Designing a minibinder for the molybdopterin synthase catalytic subunit

The target is the molybdopterin synthase catalytic subunit from Verrucomicrobiota.

Target sequence: MFCIQENPIDVMALRHQMTDPTCGALVVFEGLVRNHHEGRNVEKLHYTQHPILAQKEGERIVAEAMEKFPMVKALAIHRIGTLKISECAVVTLTSSAHRDAAFDANRYLIDSIKARVPIWKQETYATGEVEWTSPCPNCGPVPHS

Starting binder: SAELLRQLSDLMIEQARAIFEAYGGDMARFDRYVAAIDRKSGDDPQERKDLVDNFMLAIAYDGAGGDYDIDDV

Every structure and binding verdict here is a prediction from a modeled interface, not a measurement.

Trial 1. Is the binder mutation D62E an upgrade on the starting design?

Prediction: No, more of a sidegrade. Neither acid makes steady contact with the target from this spot on helix 3, so the extra length probably matters little. The starting design remains the best design so far, and each trial builds on it until a variant does better.

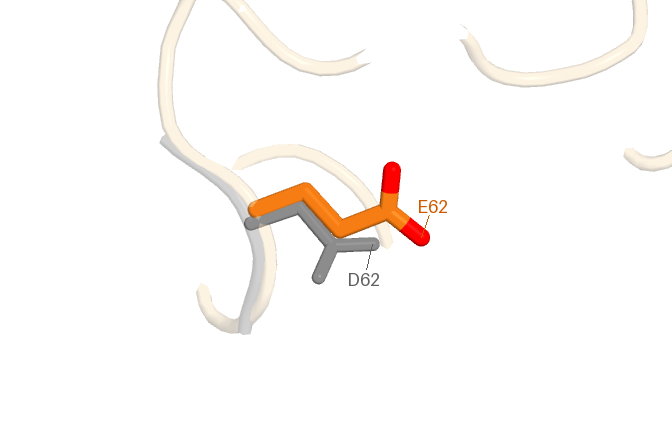
D62E, with the old side chain gray and the new one orange; target residues, blue in close-ups, are too distant to appear here. Each close-up shows one of several predicted models, with close polar atoms joined by dashes; the text follows the consensus of the predictions, so the two can differ.

Trial 2. Should we expect L8R+Y23A to bind worse than the best design so far?

Prediction: Yes, far worse, and the binder cannot be placed reliably. On helix 1, L8 rests against target W120 and W132, while Y23 hydrogen-bonds to target E57. Putting a charge in a hydrophobic contact or removing that bond could each be responsible.

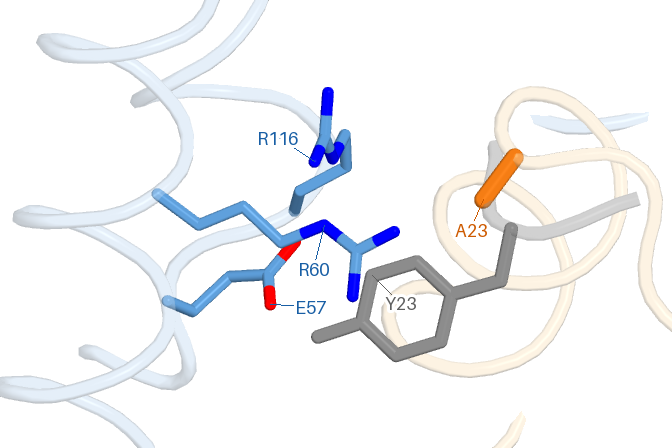
Y23A, overlaid on the earlier pose, with target E57, R60 and R116.

Trial 3. Does Q15F+A22E show enhanced predicted affinity over the best design so far?

Prediction: No, diminished. Binder Q15 hydrogen-bonds to target W120 and the backbone of V117 and I119; phenylalanine packs into the area but cannot make those bonds. Binder E22 keeps alanine's contact with target R116 but brings a like charge near target E64. Either could explain the loss.

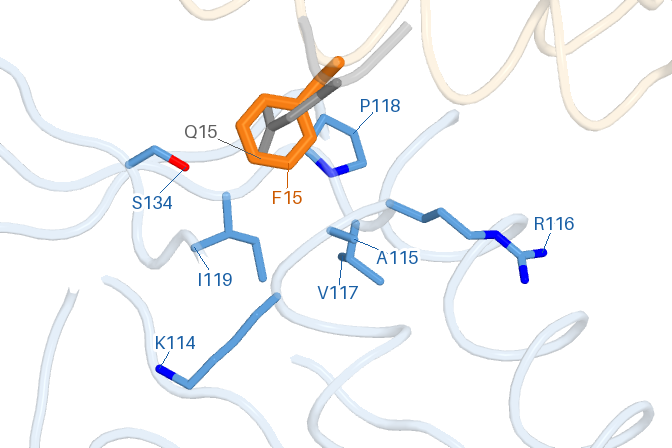
Q15F beside target residues K114 through I119.

Trial 4. Is M12W+I19D an upgrade?

Prediction: No, a large downgrade, with no dependable bound structure. Binder M12 lies against target W120, and I19 against target L53, E57 and R116. Tryptophan may be too bulky, while aspartate would trade hydrophobic packing for a negative charge near target E57.

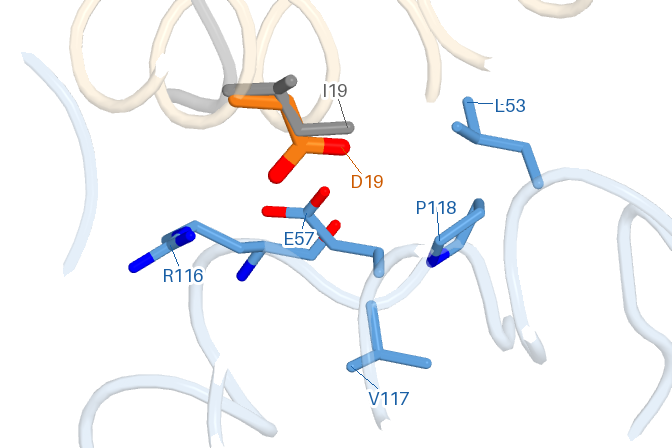
I19D, overlaid on the earlier pose, with target L53, E57 and R116.

Trial 5. Is R17T expected to bind worse than the best design so far?

Prediction: Yes, worse. Neither side chain touches the target consistently, so contacts do not explain this. One possibility is that threonine, branched close to the backbone, destabilizes helix 1.

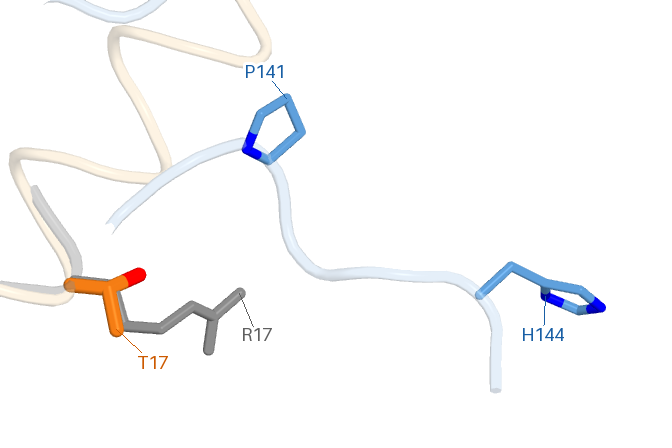
R17T with target P141 and H144.

Trial 6. Does E14S+L57P enhance predicted affinity?

Prediction: No, it is greatly diminished. Binder E14 only grazes target P141, and serine has no lasting contact. At binder position 57, leucine meets target H50, whereas proline meets target L53. Binder Y61 gains contacts, but Q15 loses its hydrogen bonds to target I119 and W120. Proline may distort helix 3 and shift the interface, though its effect is not isolated.

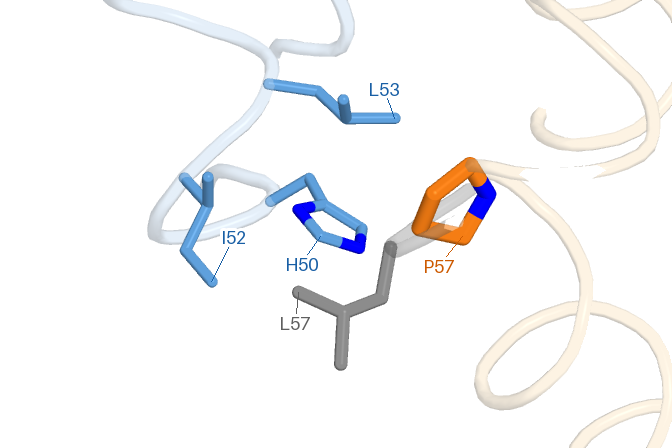
L57P with target H50, I52 and L53.

Trial 7. Is Y23R an upgrade?

Prediction: No, a sidegrade. Tyrosine's hydrogen bond to target E57 becomes a salt bridge, but arginine also lies against the positively charged target R60. Attraction and repulsion may roughly cancel.

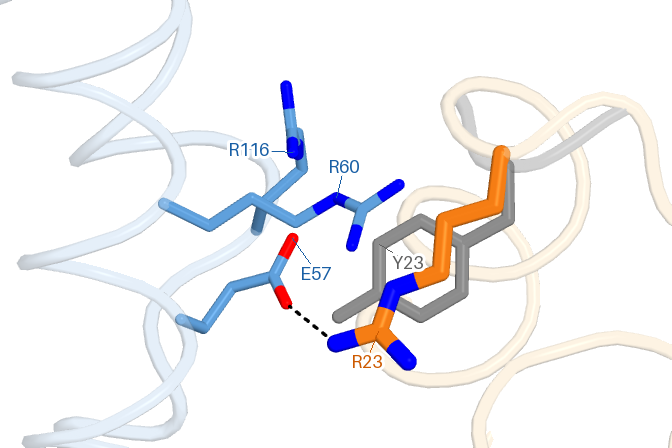
Y23R with target E57, R60 and R116.

Trial 8. Should we expect L57Y to bind worse than the best design so far?

Prediction: No, about the same. Tyrosine keeps leucine's contact with target H50 and reaches target I52, and the backbone of binder A60 gains a hydrogen bond to target K56. The site seems to accept a ring without rewarding it.

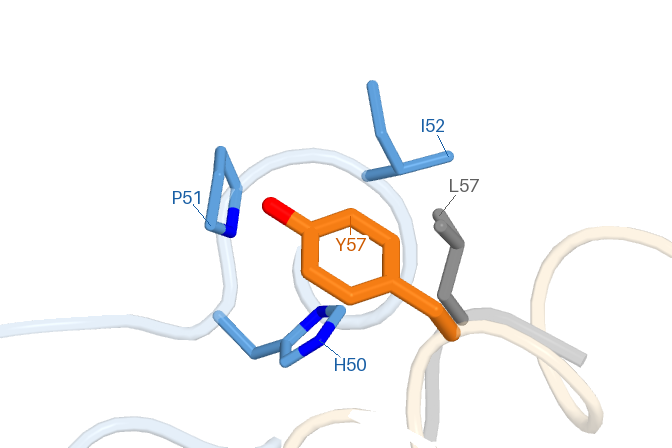
L57Y with target H50, P51 and I52.

Trial 9. Does R17H+D53F show enhanced predicted affinity?

Prediction: Yes, enhanced. On helix 3, F53 keeps aspartate's backbone hydrogen bond to target H50 and adds packing against target H50 and P51. Binder H17, like the arginine before it, has no steady partner. Elsewhere, binder A18 gains target A115, and Q15 stops packing against target W120. Phenylalanine meeting two rings is the likelier cause, but neither mutation is tested alone. Both carry forward into the best design so far.

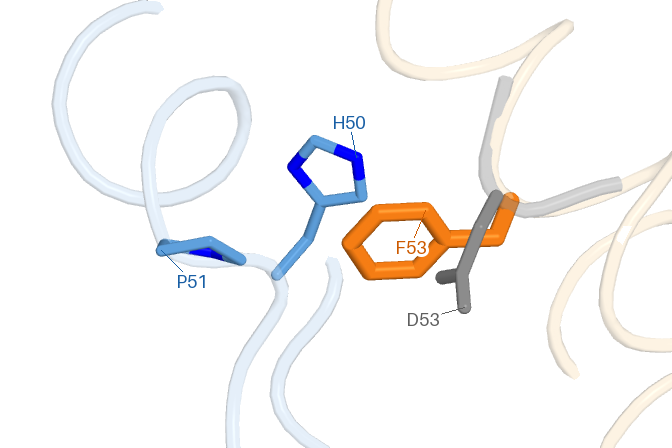
D53F with target H50 and P51.

Trial 10. Is Q7M+Y23Q an upgrade?

Prediction: No, a steep downgrade that leaves the binder's position uncertain. Methionine cannot reproduce binder Q7's hydrogen bond to the backbone of target W132. Glutamine at binder position 23 may not replace tyrosine's bond to target E57 or its packing against target R60.

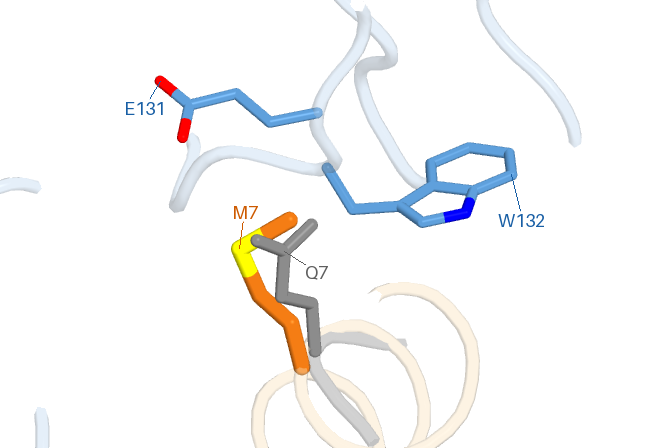
Q7M, overlaid on the earlier pose, with target E131 and W132.

Trial 11. Is L4Y+Q15I expected to bind worse than the best design so far?

Prediction: Yes, far worse, and no trustworthy complex emerges. Binder L4 fits against target V130, E131 and W132, where tyrosine might be crowded. Isoleucine at position 15 lacks the amide that bonds to target V117, I119 and W120, another plausible cause.

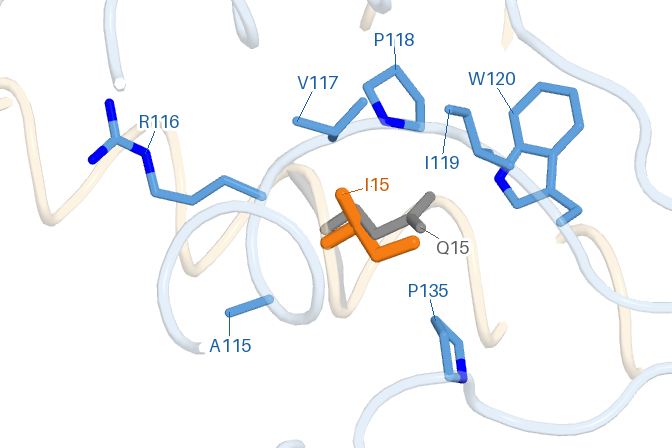
Q15I, overlaid on the earlier pose, with target residues A115 through W120.

Trial 12. Does L11F+A18E enhance predicted affinity?

Prediction: No, it is comparable. Binder F11 retains leucine's contacts with target W132, T133 and S134 and adds P135. Binder E18 keeps alanine's contact with target A115 but loses R116. The changes may offset each other, or both may be neutral. Neither is kept.

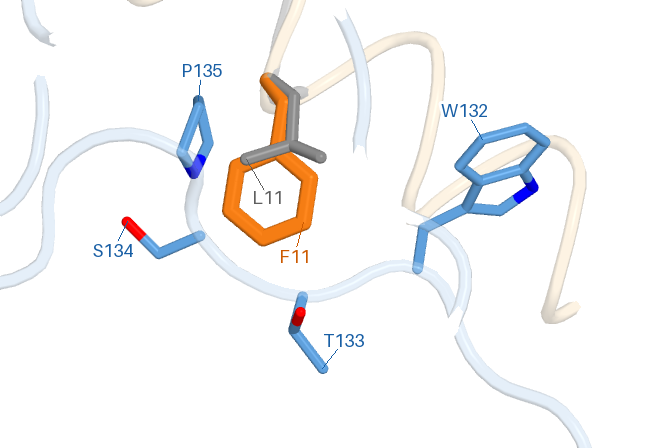
L11F with target W132, T133, S134 and P135.

Trial 13. Is Q7L+L8Y an upgrade?

Prediction: No, a large downgrade. Binder L7 still touches target W132 but gives up the bond to its backbone and the contact with target E131. Binder Y8 stays against target W120 and W132 and adds a hydrogen bond to target T48. That gain appears outweighed by the lost bond, the added bulk, or both.

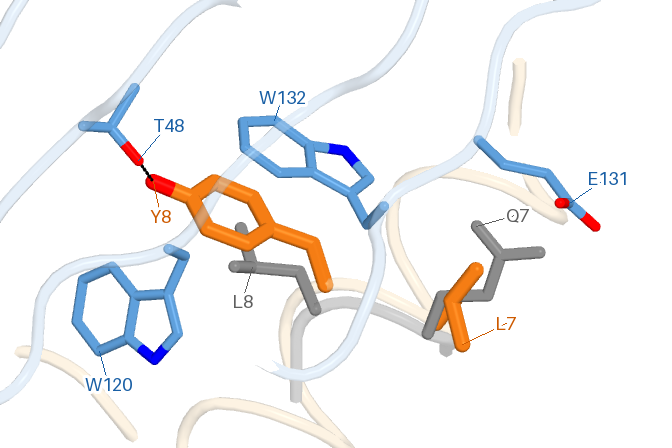
Q7L+L8Y with target T48, W120, E131 and W132.

Trial 14. Should we expect E14Y+L57S to bind worse than the best design so far?

Prediction: Yes, worse. Where binder E14 only brushes the target, Y14 packs against target G140 and P141 and bonds to the G140 backbone. Binder S57 hydrogen-bonds to target H50 but surrenders leucine's packing against H50 and I52, which may be worth more than these gains.

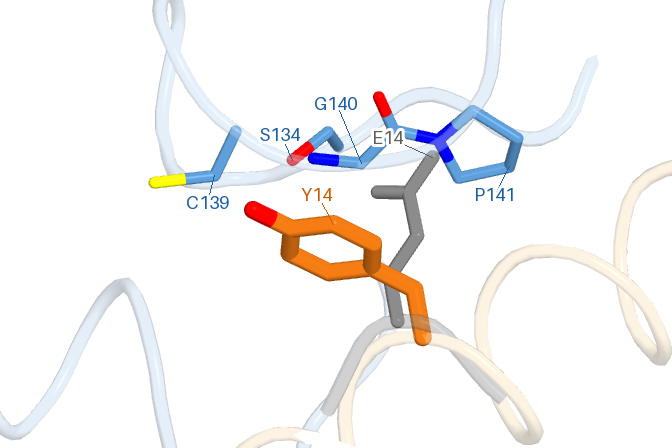
E14Y with target S134, C139, G140 and P141.

Trial 15. Does M12L show enhanced predicted affinity?

Prediction: No, sharply diminished. Both side chains touch target W120. Binder Q15 and F53 also gain packing there, while Q7 loses target E131. These shifts do not explain so large a drop; perhaps flexible methionine fits the tryptophan in a way branched leucine cannot.

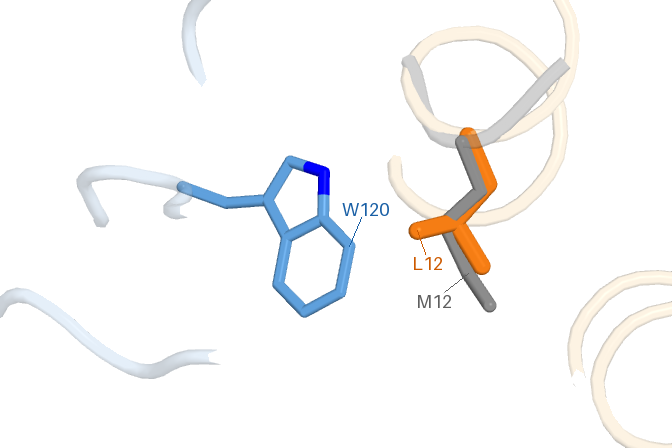
M12L with target W120.

Trial 16. Is Q15N an upgrade?

Prediction: Yes, an upgrade. Asparagine preserves the hydrogen bond to target W120 and the packing against P118, but bonds to the target backbone at A115 instead of V117 and I119. Binder H17 now touches target P141, while Y23 stops packing against target E57. The shorter amide may seat helix 1 more comfortably. Q15N joins the best design so far.

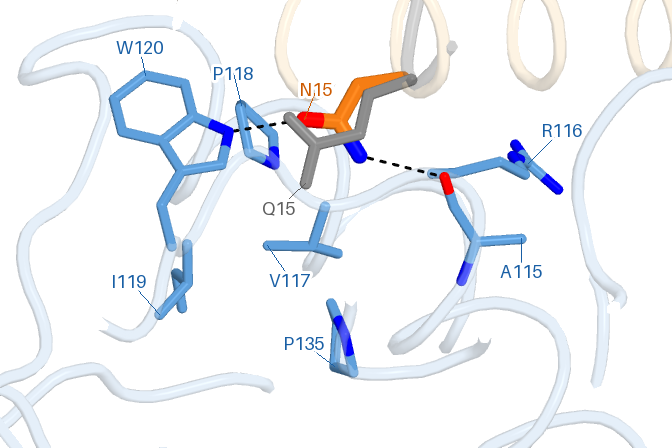
Q15N with target residues A115 through W120.

Trial 17. Is E14R expected to bind worse than the best design so far?

Prediction: Yes, far worse, with no reliable placement of the binder. Binder E14 only skims target A115 and S134, so its contacts offer little explanation. The charge reversal might disturb the binder or its attraction to the target.

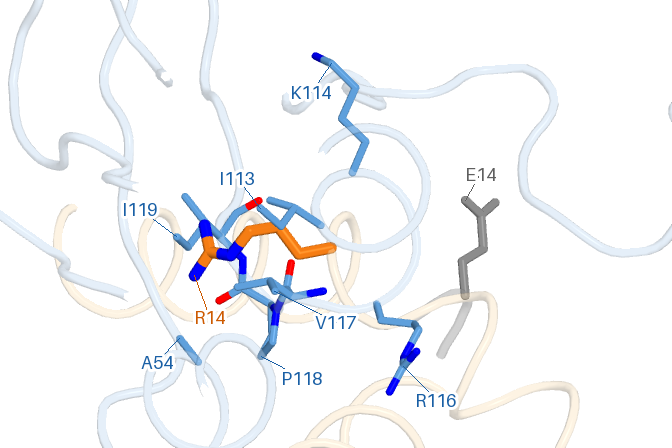
E14R, overlaid on the earlier pose, with target residues including K114, R116 and P118.

Trial 18. Does L8Y+E14R enhance predicted affinity?

Prediction: No, it is greatly diminished, and the bound arrangement is again uncertain. E14R alone causes a large loss, so this says little about replacing binder L8 against target W120 and W132, except that tyrosine brings no rescue.

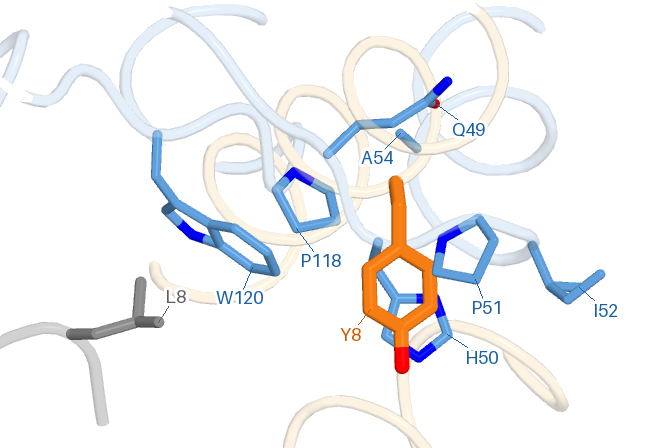
L8Y, overlaid on the earlier pose, with target residues including H50, P118 and W120.

The best design overall carries Q15N+R17H+D53F. It is predicted to bind far better than the start, and its interface is modeled with confidence.

Final binder: SAELLRQLSDLMIENAHAIFEAYGGDMARFDRYVAAIDRKSGDDPQERKDLVFNFMLAIAYDGAGGDYDIDDV

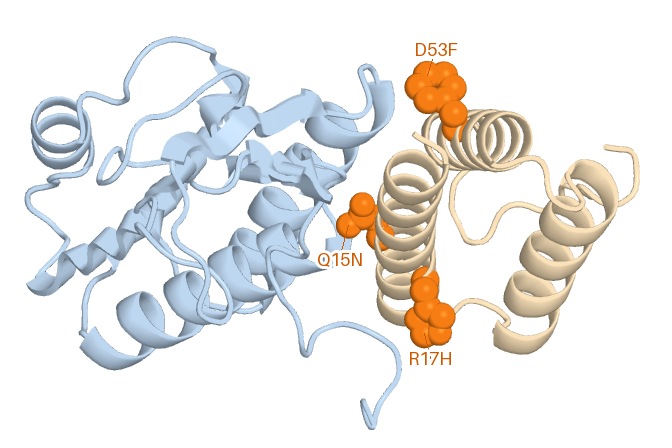
The final complex, with the target pale blue, the binder pale orange and the side chains of Q15N+R17H+D53F as orange spheres.

On binder helix 1, the predictions favor hydrophobic side chains at positions 4, 8, 11 and 12, covering target W120 and W132, with methionine strongly preferred to leucine at 12. They favor an amide at 15, asparagine over glutamine, bonding to target W120 and the nearby backbone. Paired mutations suggest keeping binder Q7 for the target W132 backbone and hydrophobic I19 against target L53. At binder position 23, tyrosine or arginine can partner target E57.

On helix 3, the favored design covers target H50 through L53 with binder F53, M56, L57, I59, A60 and Y61. An aromatic at binder position 53 looks useful, though it is tested only alongside R17H, and position 57 accepts leucine or tyrosine.

The predictions argue directly against leucine at binder position 12, arginine at 14 and threonine at 17. Less certainly, because the mutations come in pairs, they disfavor nonpolar residues at 7 or 15, arginine or tyrosine at 8, aspartate at 19, and proline or serine at 57.